A phenylalanine is the lone aromatic residue at this site on a bacterial four helix bundle protein, among aliphatic, polar and charged neighbours.

Target sequence: MKDNIVKDKSKIFAIEVINLYKYLYDVKKEFVMSKQLLRSGTSIGANIAESECAISRKDFLLKIYISLKECAETKYWLELLYATKFINEKEFANTIKNCEELRRILSATTKTVRTNLNKKI

Starting minibinder, 89 residues: SIRENWSKYWSAVIRLIYTLVGSKSKAVKKKAADDFVEEFDEIFQKADEETAKELKAAAEAMAEGLKELFGPSEDLEDMLRRIKRVRKR

Backbone model:
């Protein structure tokens, strides 16, 4: 029944980001950083979903590396939103925790899959 | 199809890594490694010979990568040995 747990978790995170975006946009009237957060936070899962179509280690790694980059960007926007008081400590800590969980798994995945990739062609 | 074989493989790999990163339990980690070998064997048997060879090479490299990332353990060494022994029935 469980096909891809990281894909499932990244979808849950994307939904959290969408809800945070709605709050920032509709309540806090923050229209610029919130859109950036929405794009980067939902792209994490989109690229994980694309990685399922990979038929080589290199193709898979390219998609996972993109997801990692989106994790880093998402963290950056969350830090700015927190620093400028658009989100409080609880909102920031919860969202960052979930983003870091994804990043840790994706990072371990790239390191594991990349092993011996540079060996003799 | 080739994509279905690889998709199932990636899902199995990610599931294994998720468990190894998220759990401190030796029993849970051992079960995860055992489950991966069983799942890999099923994927391997259903793939054509060329794809099966590629999948097996990938699985062996992945197991070596896990040993490098998490350090050696009897469970990971056993998993690698079992992967190497997988053959078409």
């Amino acid at each position: 029944m469980k096909d891809n747990i990281v894909k499932d978790k990244s979808k849950i995170f994307a939904i959290e980001v969408i809800n945070l975006y709605k709050y920032l946009y509709d309540v806090k009237k923050e229209f610029v950083m919130s859109k950036q957060l929405l794009r980067s936070g939902t792209s994490i899962g989109a690229n994980i979903a694309e990685s399922e179509c990979a038929i080589s280690r290199k193709d898979f790694l390219l998609k996972i590396y993109i997801s990692l980059k989106e994790c880093a960007e998402t963290k950056y926007w969350l830090e700015l939103l927190y620093a400028t008081k658009f989100i409080n400590e609880k909102e920031f800590a919860n969202t960052i925790k979930n983003c870091e969980e994804l990043r840790r798994i994706l990072s371990a995945t790239t390191k594991t899959v990349r092993t011996n990739l540079n060996k003799k062609i | 199809s080739i994509r279905e074989n690889w998709s199932k493989y990636w899902s199995a790999v990610i599931r294994l890594i998720y468990t190894l990163v998220g759990s401190k339990s030796k029993a849970v980690k051992k079960k995860a490694a055992d489950d991966f070998v069983e799942e890999f064997d099923e994927i391997f048997q259903k793939a054509d010979e060329e794809t099966a060879k590629e999948l097996k090479a990938a699985a062996e490299a992945m197991a070596e990568g896990l040993k490098e990332l998490f350090g050696p353990s009897e469970d990971l060494e056993d998993m690698l040995r079992r992967i190497k022994r997988v053959r078409k029935r």

All structures and outcomes here come from computation, with nothing measured in a lab.

That phenylalanine, target F60, meets W10 and I14 on the binder's first helix, while the binder's third helix rests against target R57, A108 and T112. Each mutant of the binder is compared with the parent sequence, meaning the best design so far.

## Mutant 1: I14E, I17T, M62S

What happens when I14E, I17T and M62S make three hydrophobic positions polar?

Prediction: Computed binding drops sharply. In the parent sequence, I14 touches target V6 and F60, I17 lies on target A108, T109 and T112, and M62 also meets that last threonine. The mutant has no reliable placement. Lost hydrophobic packing is a likely cause, though no single substitution can be blamed.

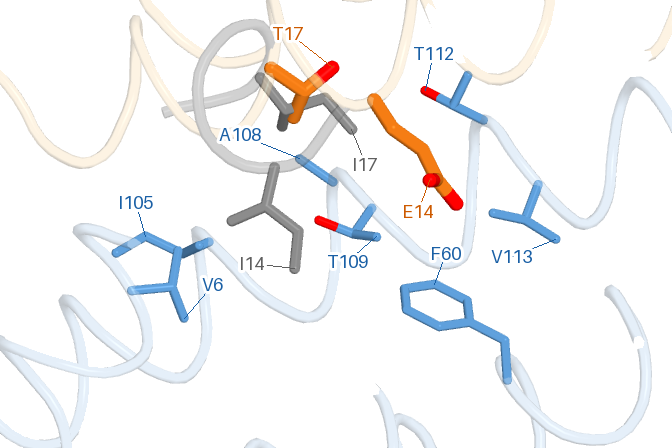
I17T and I14E, old side chains gray and new ones orange, with target residues including V6, F60 and T109 in blue. Throughout, dashed lines are the polar contacts of just the one model drawn; only those that persist from model to model count as bonds in the text.

## Mutant 2: I17L

How does I17L, a swap between isomers in the first helix, fare?

Prediction: It is a far poorer predicted binder. Isoleucine fits against target A108, T109 and T112, whereas leucine yields no convincing complex. Leucine branches farther from the backbone, a shape that may not suit this patch.

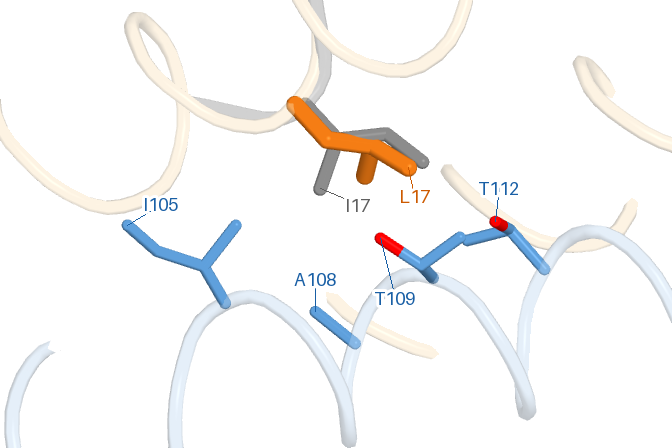
I17L beside target A108, T109 and T112.

## Mutant 3: V21I

What does the extra carbon of V21I do?

Prediction: Computed binding is essentially unchanged, so valine stays. From the first helix, valine grazes target R104 and A108. Isoleucine settles against both, with no evident benefit.

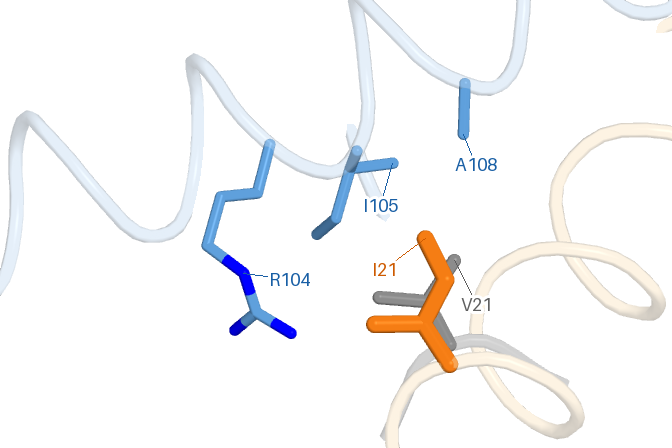
V21I near target R104, I105 and A108.

## Mutant 4: A58Q

What follows when A58Q lengthens a third-helix side chain?

Prediction: The substitution is predicted to destabilize the complex greatly. Alanine sits directly against target R57, and the glutamine version cannot be placed with confidence. There may be room here only for something small.

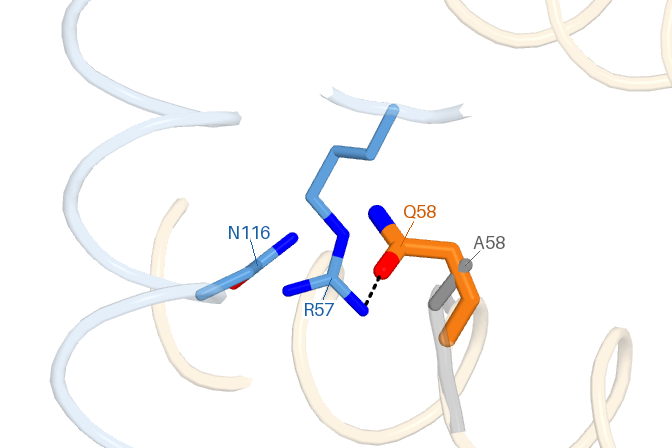
A58Q with target R57 and N116.

## Mutant 5: G22L, L69E, F70H

How do G22L in the first helix and L69E and F70H in the third combine?

Prediction: The mutant comes out ahead and becomes the parent sequence. L22 reaches target I105, where glycine had no lasting contact. Position 69 moves from target A108 to K111, a plausible neighbour for an acid, and neither residue at 70 steadily engages the target. Leucine's packing and preference for helices may help, but the three effects cannot be separated.

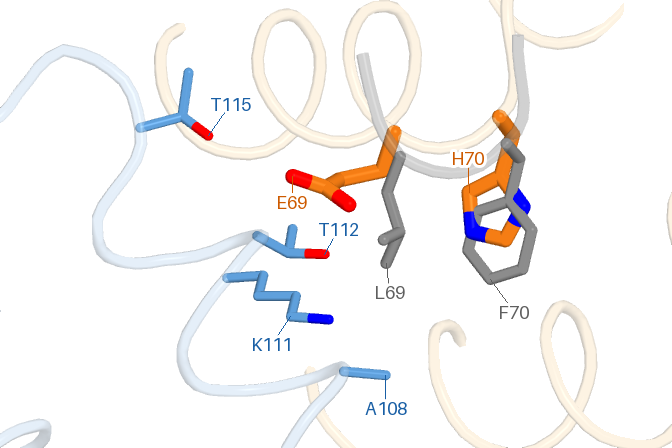
L69E and F70H with target A108, K111 and T112.

## Mutant 6: A57E

Does adding a charge to the third helix with A57E matter?

Prediction: The predicted effect is neutral, and alanine is retained. Neither side chain keeps contact with the target, which probably explains the indifference.

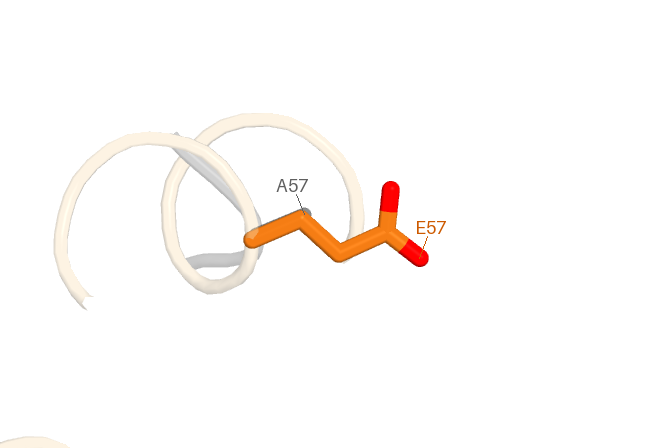
A57E, with no target residue close enough to draw.

## Mutant 7: Y18W, E69Q

What if Y18W enlarges a first-helix ring while E69Q removes a charge?

Prediction: The pair comes out far behind. Tyrosine lies against target I5, K9 and I105. Tryptophan instead meets target N4, V6 and I48 and hydrogen bonds to target T109. The binder shifts, I17 leaves target A108, and Q69 only brushes target K111. The bigger ring may force this rearrangement, though the lost charge could also contribute.

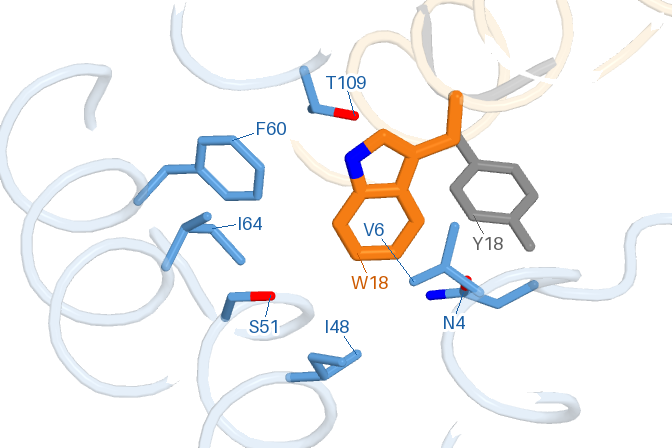
Y18W, with the old binder overlaid on the new pose, near target N4, V6, I48 and T109.

## Mutant 8: E69D

How does E69D, the same charge on a shorter side chain, compare?

Prediction: Computed binding goes down steeply. Glutamate rests against target K111, while aspartate leaves the binder's position uncertain. Shorter reach or a weaker preference for helices could be responsible. Charge alone seems a poor guide, since the starting design docks with leucine here.

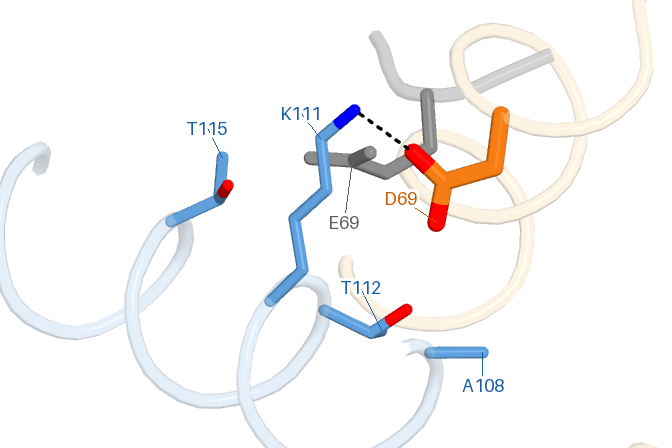
E69D near target K111, T112 and T115.

## Mutant 9: I14L

What does moving a branch point with I14L do?

Prediction: This is a far better predicted binder, and I14L is carried forward. Leucine keeps isoleucine's contacts with target V6 and F60 and adds target T109, suggesting that it fills the space more completely. Along the same helix, R15 now meets target I5, and V21 gains packing and a backbone hydrogen bond with target R104. The same swap is costly at binder position 17, so the preferred shape appears to be local.

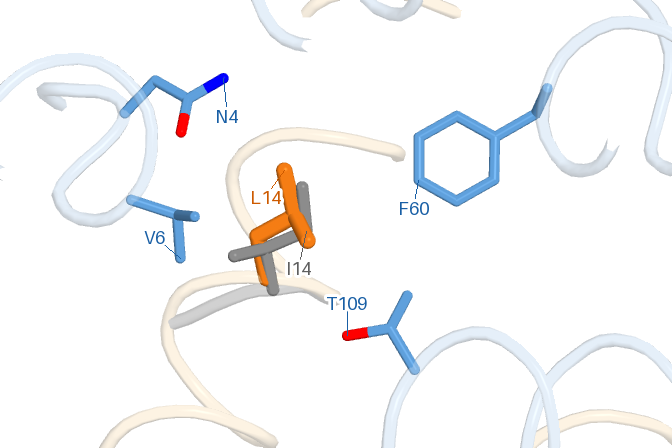
I14L among target V6, F60 and T109.

## Mutant 10: A61D

What comes of placing an acid in the third helix with A61D?

Prediction: It is predicted to stabilize the complex and joins the parent sequence. Alanine only skims target R57, T112 and T115. Aspartate forms a salt bridge with that arginine, the likely source of the gain.

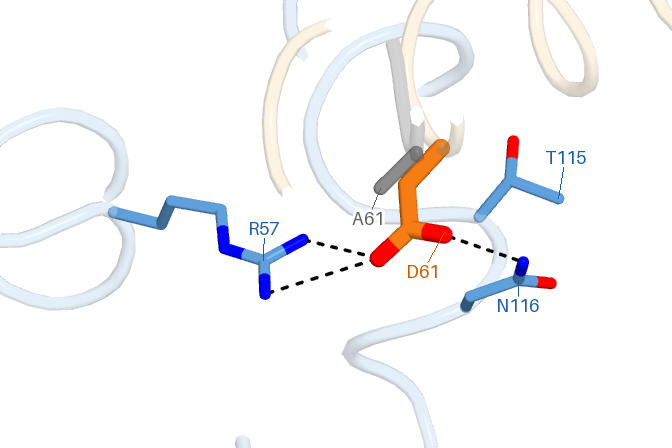
A61D with target R57, T115 and N116.

## Mutant 11: S7Y, W10V

What happens when S7Y adds a ring to the first helix and W10V removes one?

Prediction: The predicted effect is strongly negative. In the parent sequence, S7 and W10 hydrogen bond to the target backbone at E52 and A54 respectively, and the tryptophan presses against target R57, F60 and V113. No dependable arrangement emerges for the mutant. Valine lacks tryptophan's broad surface and ring NH, and tyrosine may crowd the interface, so either could be responsible.

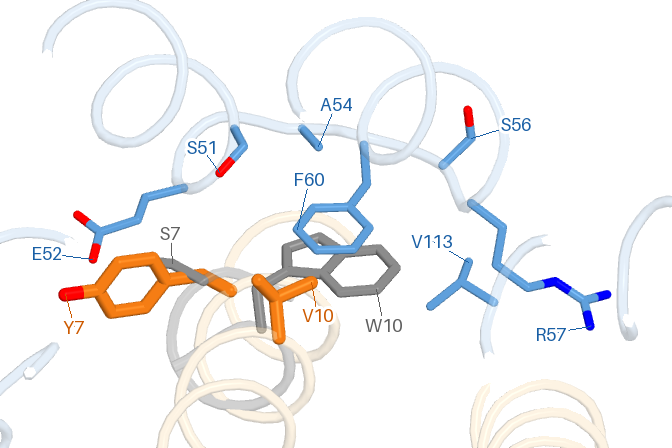
W10V and S7Y near target E52, A54, R57 and F60.

## Mutant 12: V21D

How does V21D, an acid in place of a hydrophobic residue, perform?

Prediction: It comes out level, and valine remains. Valine's packing and backbone hydrogen bond with target R104 give way to a salt bridge, plus contact with target I105. Meanwhile L22 loses target E101, so gains and losses may cancel.

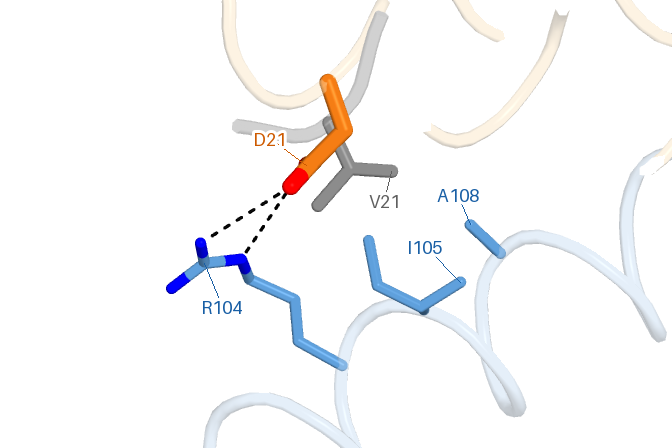
V21D beside target R104 and I105.

## Mutant 13: S11N

Does trading a first-helix hydroxyl for an amide with S11N make a difference?

Prediction: Computed binding holds about steady, so serine is kept. Serine hydrogen bonds to the backbone of target D3 and N4, and asparagine to target N4 and E52. Either small polar residue seems to serve.

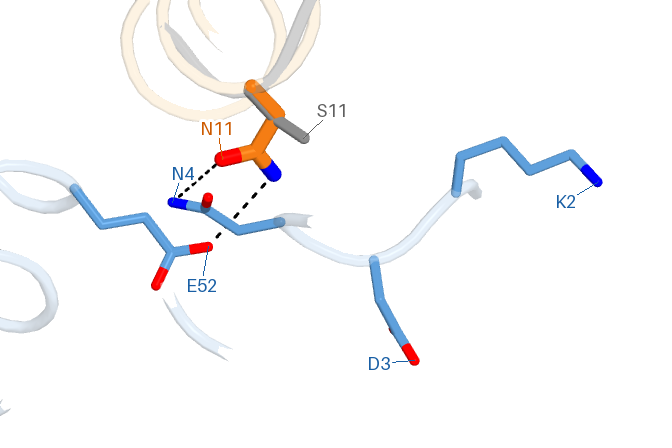
S11N with target D3, N4 and E52.

## Mutant 14: R15E, L22I, G65S

What is the joint effect of R15E and L22I in the first helix and G65S in the third?

Prediction: The result is a comparable predicted binder, and none is adopted. Position 15 still touches target I5, its hydrogen bond moving from the backbone of target K2 to that of I5. I22, like leucine, meets target E101 and I105. S65 hydrogen bonds to the backbone of target K111 and T112, where glycine made little contact. The added bonds bring no net advantage.

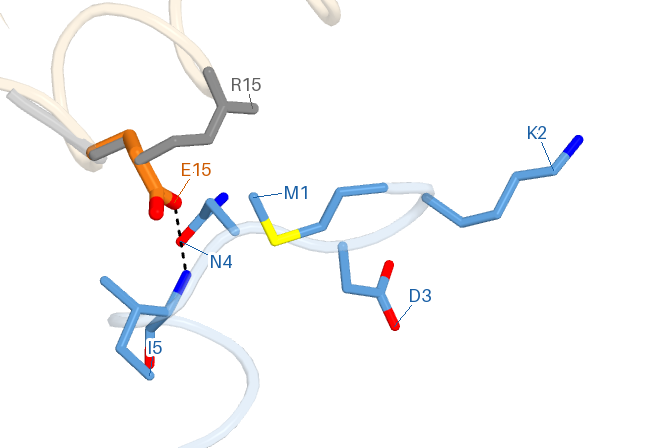
R15E near target K2, N4 and I5.

## Mutant 15: A57Q

What about a neutral amide in the third helix, A57Q?

Prediction: The mutant roughly ties with the parent sequence, which stands. The binder's alanine now grazes target R57, and glutamine adds only a faint touch on target K119, as might be expected at the interface's rim.

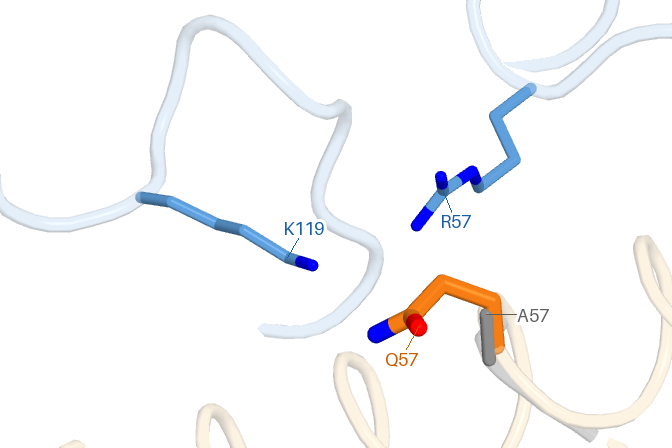
A57Q with target R57 and K119.

## Mutant 16: M62L, H70F

How does the third helix respond to M62L together with the reversion H70F?

Prediction: Computed binding goes up, and both substitutions are carried forward. Leucine keeps methionine's contact with target T112 and adds target V113. F70 lightly touches target A108 and T112, where histidine had no steady partner. Nearby, E69 gains contact with target T112 as I17 loses it. Closer hydrophobic packing is a plausible explanation, but neither substitution is tested alone.

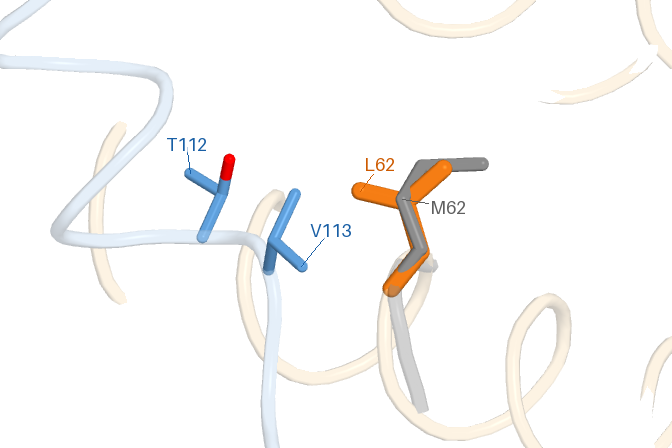
M62L beside target T112 and V113.

## Mutant 17: L14I, L66T

What do two beta-branched replacements, L14I and L66T, bring?

Prediction: The mutant comes out behind, and both leucines stay. I14 holds target V6 and F60 but loses target T109. T66 meets target T112 as leucine does, although E69 slips off it. The outcome agrees with the earlier preference for L14, but threonine may share the cost.

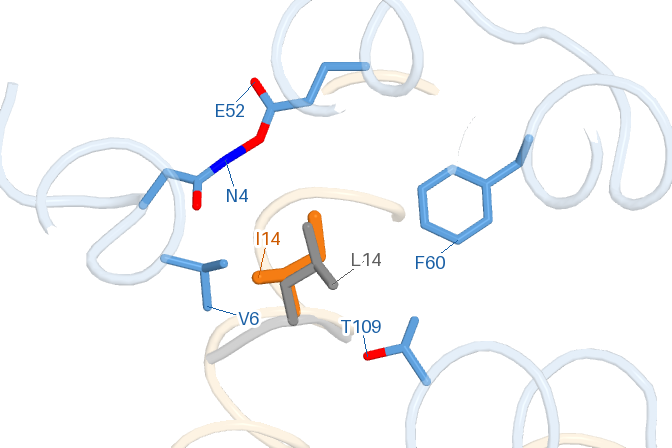
L14I among target V6, F60 and T109.

## What this target wants

The best design of the series is mutant 16: SIRENWSKYWSAVLRLIYTLVLSKSKAVKKKAADDFVEEFDEIFQKADEETAKELKAAAEDLAEGLKEEFGPSEDLEDMLRRIKRVRKR

It differs from the start by I14L, G22L, A61D, M62L and L69E, and is a far better predicted binder with a confidently modelled interface.

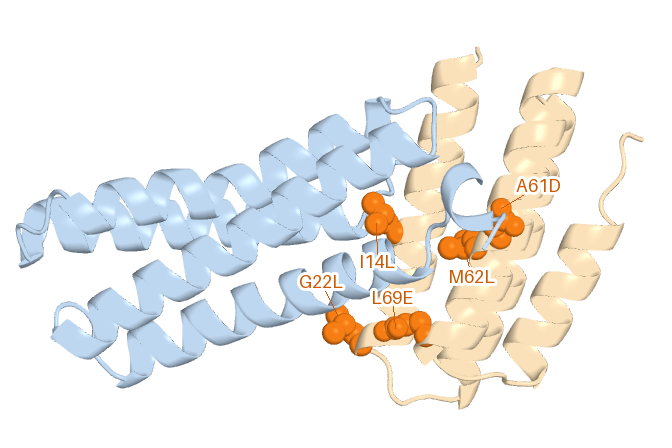
The whole final complex, with the target pale blue, the binder pale orange and side chains that differ from the start as orange spheres.

The predictions favor a closely fitted hydrophobic face on the binder's first helix: W10 and L14 around target F60, I17 on target A108 and T109, and Y18 and L22 at target I105. Beside it, binder W6, S7, W10 and S11 hydrogen bond to the target's backbone.

On the third helix, they favor a small A58 and an acidic D61 beside target R57, leucines at 62 and 66 over target T112, and glutamate rather than aspartate at 69 by target K111. Binder positions 11, 21 and 57 tolerate the alternatives tried.

The clearest substitutions to avoid are I17L, A58Q and E69D, each predicted to be very costly alone. Making positions 14, 17 and 62 polar, shrinking W10 or enlarging Y18 also looks risky, though that evidence comes from combined substitutions.